# Swapping antibody residues against a tetratricopeptide repeat protein

The target is a bacterial tetratricopeptide repeat protein.

Target sequence: MTAMIQSFDWEGTLEVCNEMLRDDPDHLGALEMLAKAQWLGGHYKEVIHTTNHLLRLNPHEPGYRYTRGMAYLSMGQLRRSADDLRMAFAQSKNSAFRAQVSCALDAVELWLAEEPASVARYGELAGLGQNSGSMTSLRVH

Starting antibody Fv, numbered sequentially along each chain: VH: QVQLVQSGAEVKKPGASVKVSCKASGYTFTDFSAHWVRQAPGQGLEYMGWINRPGDVTNYAQKFQGRVTMTRDTSISTVYMEVRRLRSDDTAVYYCATRYGPDFVWGQGTLVTVSS VL: DIVMTQSPSSLSASVGDRVTITCRASQNVDKYVHWYQHEPGKAPKLLIYAASNLAGGVTSRFSGSGSGTDFTLTISTLQPEDFATYYCLQDNKYPFTFGGGTKVDIK

Computed backbone of the complex, before any changes:
Amino acid sequence: MTAMIQSFDWEGTLEVCNEMLRDDPDHLGALEMLAKAQWLGGHYKEVIHTTNHLLRLNPHEPGYRYTRGMAYLSMGQLRRSADDLRMAFAQSKNSAFRAQVSCALDAVELWLAEEPASVARYGELAGLGQNSGSMTSLRVH
Amino acid sequence: QVQLVQSGAEVKKPGASVKVSCKASGYTFTDFSAHWVRQAPGQGLEYMGWINRPGDVTNYAQKFQGRVTMTRDTSISTVYMEVRRLRSDDTAVYYCATRYGPDFVWGQGTLVTVSS
Amino acid sequence: DIVMTQSPSSLSASVGDRVTITCRASQNVDKYVHWYQHEPGKAPKLLIYAASNLAGGVTSRFSGSGSGTDFTLTISTLQPEDFATYYCLQDNKYPFTFGGGTKVDIK
């Protein structure tokens, strides 16, 4: 567990995704990988734009709402984050996903209330965002 | 399928306190956050405050600061709201509510009557 | 606390009329105003969320518009079942705040 973790080459991933999107602008797999690469690169404004596109294609996919909600959170747009996270919870029956969404939403609500505990809770959400980088799909079953 | 069930009606004298409970059922062991809203006779809806899901943070509307305390017992999925130093104008139906999507799930309401 | 000023406080209208209710926020609340229908003894019913989105199961006679500080609920063709009190709610900032309500009497 102490091996050096090489930086993810999100720039190379962006290039591949953009090439695929030239051929098929609505390619779901490419858009999902693009959003993930943008997230790992810290480009949260672009994550929002890409998830907006995904939501036009599949408006009831709770994973896209979660991803956009987390991007809003990272940009400090707390109310928009809460709106997306509440919808993600309501649109899914998956208990593990709902628990993940609830944990994120709890922290957003603390921050909206301007409570001192929100800083510690936000740190936990940042850790959750790091863990999501191992997923290959943004969709929830 | 979430249901919130509140404790029964109470009659109190001015200066006393009242503690209303709100219990969640139908949840799959997930704690819930609670919002409290009241409506006095002939008046509109009035937001009182909120307790977070873990129960360690509260936020109260300015009108209720210093008189209202919200707590929870997670072992029985229950939230409590206490109003101290009751006045006759605290006579109202008190509702608990929790978020579900863009909406709230509401309790049935608890009438608290404050009279001499 | 953000003040939500709702008008009118009451109105009377005939079945079939177009009804318009307004809310003004004391500061910018983006689009985070929601409209509820309420009858005494029942839970409030969500009609419109985030200014303009129709809640699930709500008839399209109801619509909402606005952003920032000025918001409107419209009932396009008033029906007998629309006799109720209507409230706006902002949840952009804690504590949340309701408008004073609009009682709609059908005459």
């Amino acid at each position: 567990m102490t091996a050096m973790i090489q930086s993810f080459d999100w720039e190379g991933t962006l290039e591949v995704c953009n090439e695929m999107l030239r051929d098929d602008p609505d390619h779901l797999g490419a858009l999902e990988m693009l959003a993930k690469a943008q997230w790992l690169g810290g480009h949260y404004k672009e994550v929002i734009h890409t998830t907006n596109h995904l939501l036009r294609l599949n408006p009831h996919e709770p994973g896209y709402r979660y991803t956009r909600g987390m991007a809003y959170l990272s940009m400090g747009q707390l109310r928009r984050s809460a709106d997306d996270l509440r919808m993600a919870f309501a649109q899914s029956k998956n208990s593990a996903f709902r628990a993940q969404v609830s944990c994120a939403l709890d922290a957003v609500e603390l921050w909206l209330a301007e409570e001192p505990a929100s800083v510690a809770r936000y740190g936990e959400l940042a850790g959750l965002g790091q863990n999501s980088g191992s997923m290959t799909s943004l969709r929830v079953h | 399928q979430v249901q919130l069930v509140q404790s029964g009606a109470e009659v109190k004298k001015p200066g006393a306190s009242v503690k209303v409970s709100c219990k969640a059922s139908g949840y799959t062991f997930t704690d819930f956050s609670a919002h409290w809203v009241r409506q006095a006779p002939g008046q509109g809806l009035e937001y009182m405050g909120w307790i977070n899901r873990p129960g360690d943070v509260t936020n109260y509307a300015q009108k209720f600061q210093g008189r209202v305390t919200m707590t929870r017992d997670t072992s029985i999925s229950t939230v409590y709201m206490e109003v101290r130093r009751l006045r006759s104008d605290d006579t109202a139906v008190y509702y608990c509510a929790t978020r579900y999507g863009p909406d709230f799930v509401w309790g049935q309401g608890t009438l608290v009557t404050v009279s001499s | 606390d953000i003040v939500m000023t709702q008008s009118p406080s009451s109105l009377s209208a005939s079945v079939g009329d177009r009804v318009t209710i307004t809310c003004r926020a004391s500061q910018n609340v983006d689009k985070y105003v929601h409209w509820y229908q309420h009858e005494p003894g029942k839970a409030p019913k969500l009609l419109i969320y985030a200014a303009s989105n129709l809640a699930g199961g709500v008839t399209s006679r109801f619509s909402g518009s606005g952003s920032g500080t000025d918001f409107t609920l419209t009932i396009s063709t008033l029906q007998p079942e629309d006799f109720a009190t209507y409230y706006c709610l902002q949840d952009n900032k804690y504590p949340f705040t309701f408008g004073g309500g609009t009682k709609v009497d059908i005459k």

All structures and binding effects here are computed, and only experiments could confirm them.

## VL Y32→E

The Y32→E mutant ranked about level with the starting design, which remained the template, the best design so far. In CDR-L1, VL Y32 had rested against the target's R79. Glutamate kept that contact and added a salt bridge to neighboring R80, but the pose shifted. VH Y100 picked up the target's M87 while losing F89 and a hydrogen bond to R98, and VH R53 stopped packing against the target's D106. The gains and losses may have canceled out.

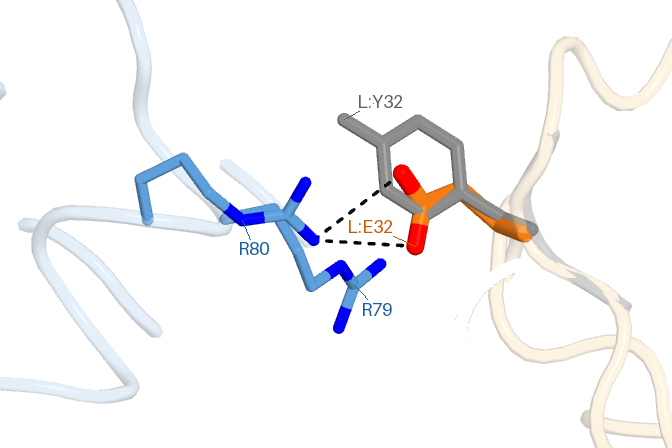
VL Y32→E near target R79 and R80, with the template laid onto the mutant's pose and the old side chain gray, the new one orange and target residues blue. Throughout, dashed lines are the polar contacts of just the one model drawn; only those that persist from model to model count as bonds in the text.

## VH P54→R + VL Y94→L

This double mutant was a poorer predicted binder and was set aside. VH P54, in CDR-H2, had only grazed the target's D106, while VL Y94, in CDR-L3, had hydrogen-bonded to target E109 and leaned on A113. The mutant could not be placed reliably, so its contacts are unknown. Leucine lacks tyrosine's hydroxyl, and replacing proline can loosen a loop, but either swap could have been responsible.

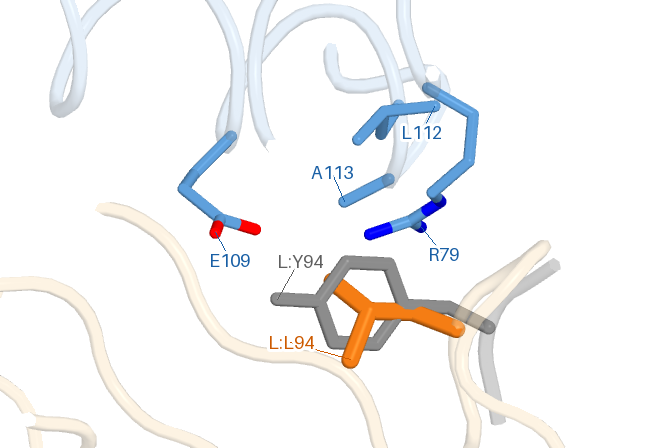
VL Y94→L with target R79, E109, L112 and A113, the mutant laid onto the template's pose.

## VH G101→Y

The predicted effect of G101→Y was negative. This CDR-H3 glycine had made only light contact with the target's R86 and A90, and the tyrosine version found no dependable pose. The ring may have been too large for the space, or the loop may have needed glycine's backbone freedom.

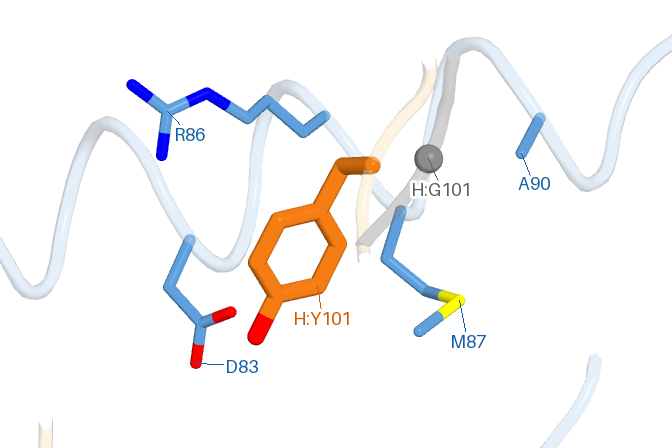
VH G101→Y among target D83, R86, M87 and A90, with the mutant superimposed on the template's pose.

## VH R53→Y

Predicted affinity decreased with R53→Y. From CDR-H2, the arginine had lain against the target's D106 and formed a salt bridge with it. With tyrosine, the binding mode became uncertain. A neutral ring cannot replace that charge pairing, which plausibly explains the drop.

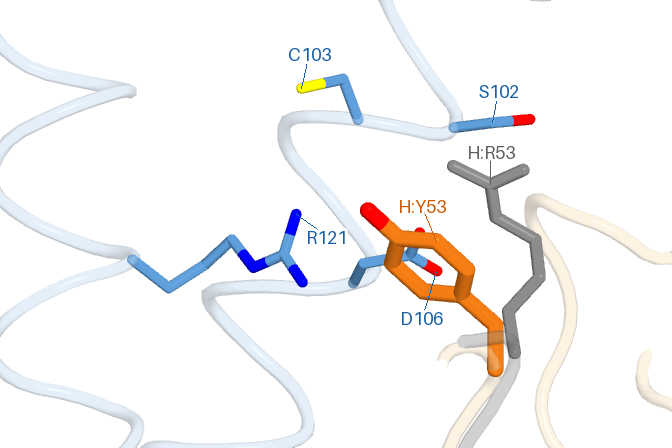
VH R53→Y beside target S102, C103, D106 and R121, shown in the template's pose.

## VL D91→G

D91→G was computed to be unfavorable, so the starting design stayed the template. VL D91, in CDR-L3, had made a backbone hydrogen bond to the target's R79. Glycine could in principle do the same, yet no trustworthy pose emerged. That suggests the side chain mattered too, perhaps by steadying the loop or by offering negative charge near the arginine.

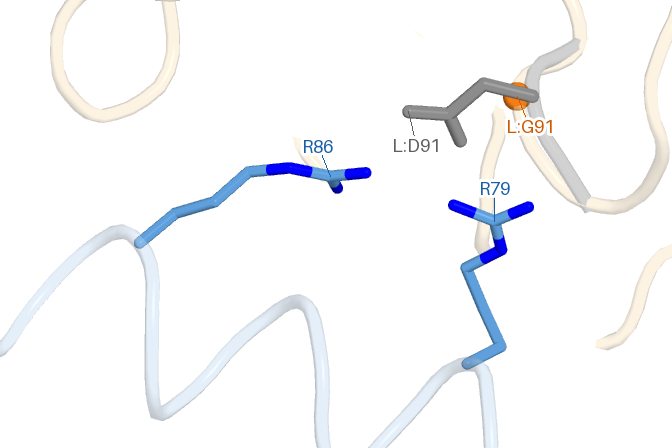
VL D91→G with target R79 and R86, the mutant overlaid on the template's pose.

## VL K31→I + V33→A

This pair gave a better predicted binder and became the new template. Neither CDR-L1 position held a consistent contact with the target before or after, and VL Y94 even lost its hydrogen bond to target E109, so the contacts do not explain the gain. The swaps flank VL Y32 and might have adjusted how it was presented, but neither was tested alone.

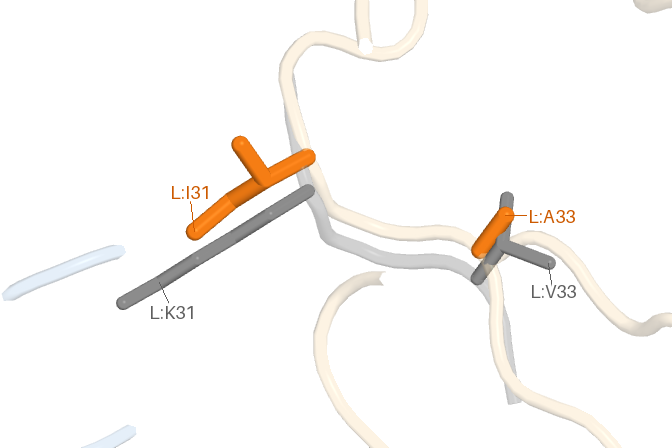
VL K31→I + V33→A, with no target residue near enough to show.

## VL Y32→S

Y32→S ranked far worse than the new template. There, the tyrosine both lay against the target's R79 and hydrogen-bonded to D83. Serine only brushed R79, and VH Y100 also lost contact with target F89. Although serine keeps a hydroxyl, it was probably too short to cover the arginine or reach the aspartate.

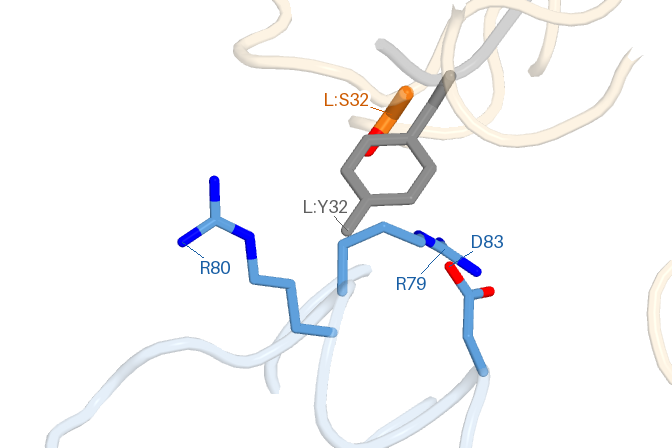
VL Y32→S alongside target R79, R80 and D83.

## VL D91→I

Predicted affinity fell sharply with D91→I. The template's aspartate had its backbone hydrogen bond to target R79, whereas the mutant could not be docked with any certainty. Isoleucine is branched and nonpolar, likely a poor neighbor for a charged arginine.

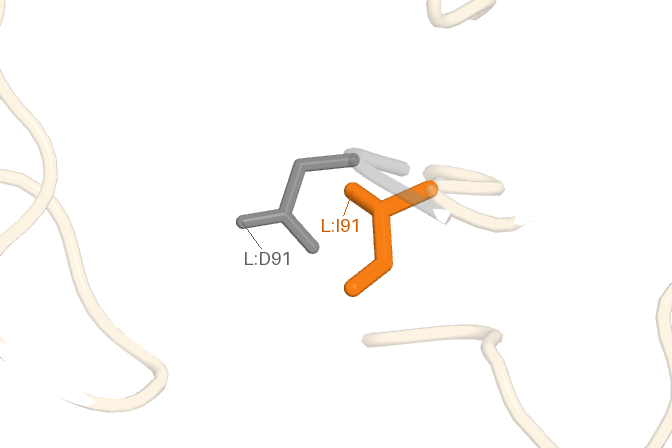
VL D91→I, with no target residue within drawing range.

## VL D91→Q

The predicted effect of D91→Q was strongly negative too. Again, a pose with a backbone bond to target R79 gave way to an unresolved one. Glutamine is polar, so polarity alone seemed insufficient. Glycine, isoleucine and glutamine all remove the negative charge, which points to that charge, or to aspartate's particular shape, as the useful feature.

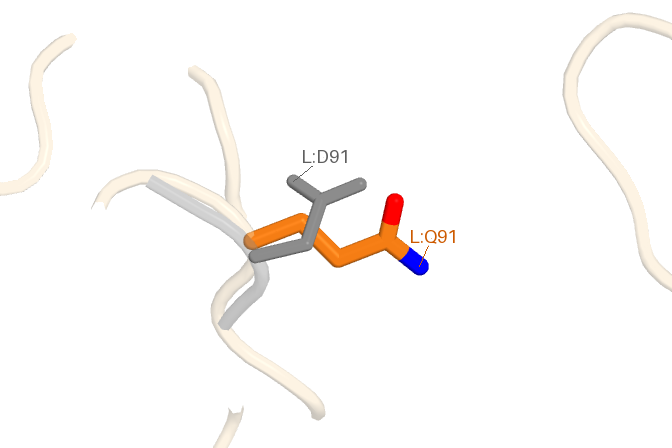
VL D91→Q laid onto the template's pose, with no target residue close enough to appear.

## VH R99→K + VL N92→D

Together these swaps were computed to be unfavorable, and neither was kept. VH R99, in CDR-H3, had pressed against the target's R86 despite their like charges. Lysine kept that contact but sat near target R79, so the potential repulsion persisted. In CDR-L3, VL N92 had made a backbone hydrogen bond to R79, while the new aspartate merely skimmed target L112.

Elsewhere, VH F29 and VH Y100 both lost the target's F89, and VH Y100 lost its bond to R98. These losses could account for the result, though they cannot be assigned to either swap.

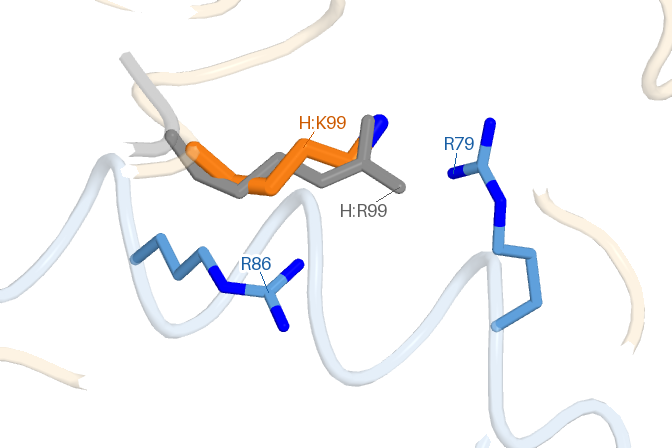
VH R99→K near target R79 and R86, with the template laid onto the mutant's pose.

## VH V57→A

Predicted affinity increased with V57→A, and the swap joined the template. The CDR-H2 valine had sat against the target's L110, while alanine made only glancing contact with L110 and E114. Reduced contact does not by itself explain a gain, although a smaller side chain may have let the loop settle more comfortably.

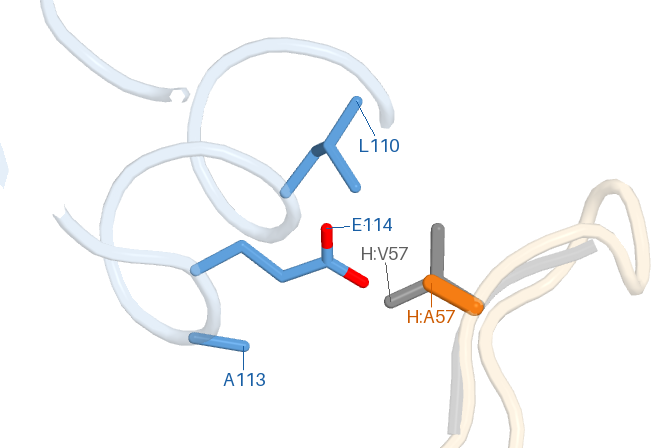
VH V57→A beside target L110, A113 and E114.

## VH D56→S

D56→S made a poorer predicted binder and was dropped. Neither aspartate nor serine touched the target consistently from this CDR-H2 position, leaving the contacts no help. An indirect effect on loop shape or overall charge is possible.

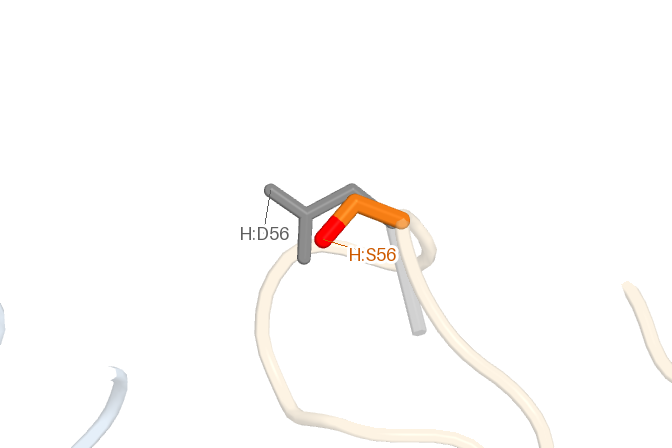
VH D56→S, with the template overlaid on the mutant's pose and no target residue near enough to draw.

## VH F29→N

The F29→N mutant ranked better and took over as the template. In CDR-H1, phenylalanine had been resting on the target's A99, whereas asparagine just grazed S95. Meanwhile, VL Y94 regained its hydrogen bond to target E109. Removing the bulky ring may have let the whole Fv seat itself slightly differently.

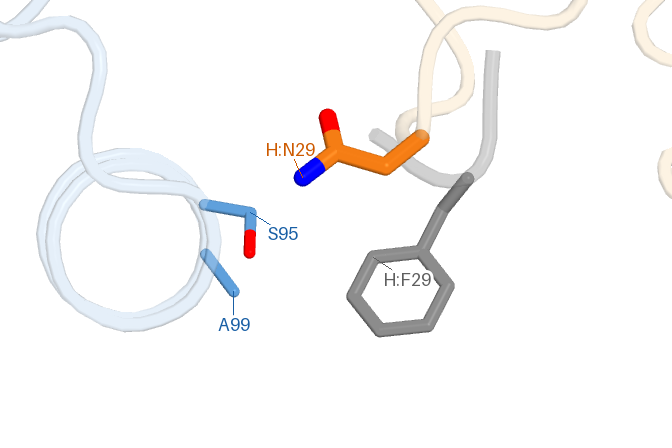
VH F29→N with target S95 and A99.

## VL Y32→T

Y32→T was computed to be highly unfavorable and was discarded. Tyrosine had still been covering the target's R79 and bonding to D83, and threonine left no convincing pose. Like serine, it probably lacked reach. The longer glutamate had kept the R79 contact and broken even, albeit on an earlier template and in a shifted pose.

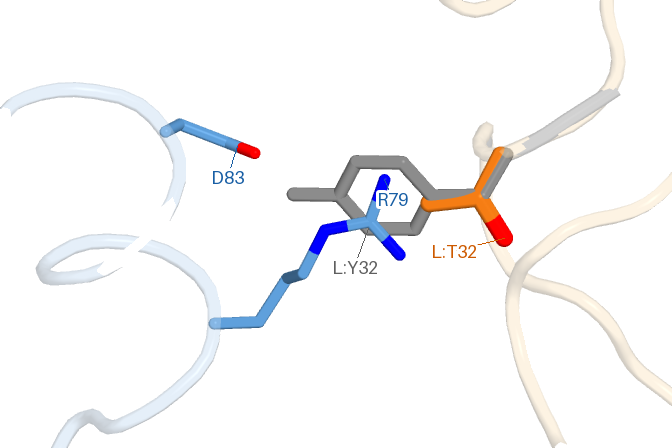
VL Y32→T by target R79 and D83, with the mutant placed in the template's pose.

## What the predictions favor

The best design overall carried VH F29→N + V57→A and VL K31→I + V33→A. It was a far better predicted binder than the start, with a moderately confident modelled interface.

Final sequence: VH: QVQLVQSGAEVKKPGASVKVSCKASGYTNTDFSAHWVRQAPGQGLEYMGWINRPGDATNYAQKFQGRVTMTRDTSISTVYMEVRRLRSDDTAVYYCATRYGPDFVWGQGTLVTVSS VL: DIVMTQSPSSLSASVGDRVTITCRASQNVDIYAHWYQHEPGKAPKLLIYAASNLAGGVTSRFSGSGSGTDFTLTISTLQPEDFATYYCLQDNKYPFTFGGGTKVDIK

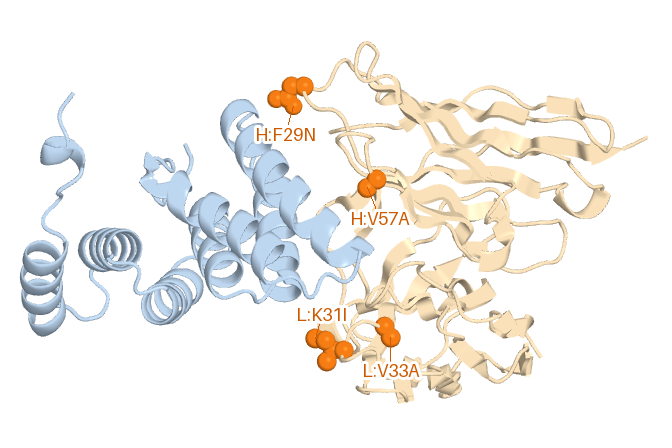
The final complex, with the target pale blue, the antibody pale orange and side chains that differ from the start as orange spheres.

Around the target's R79, the predictions favor aspartate at VL 91, which ended with both a backbone hydrogen bond and a salt bridge to it. They also favor a long side chain at VL 32, where tyrosine covered R79 and reached D83. Target D106 appears to want a positive partner, supplied by VH R53.

Aromatic residues carried much of the remaining interface, though none was swapped alone. VH Y100 lay on target F89 and A90 and hydrogen-bonded to R98 and the A90 backbone. VL Y94 bonded to target E109 and rested on L112 and A113, with VH W50 also meeting A113. Alongside them, VH P54, R99 and P102 contacted target D106, R86 and M87, respectively.

The predictions argue against short side chains at VL 32, losing the charges at VL 91 or VH 53, a bulky ring at VH 101, and serine at VH 56. They favor keeping the main contacts intact and tuning their surroundings, with smaller residues at VH 29 and 57 and the paired swaps flanking VL Y32.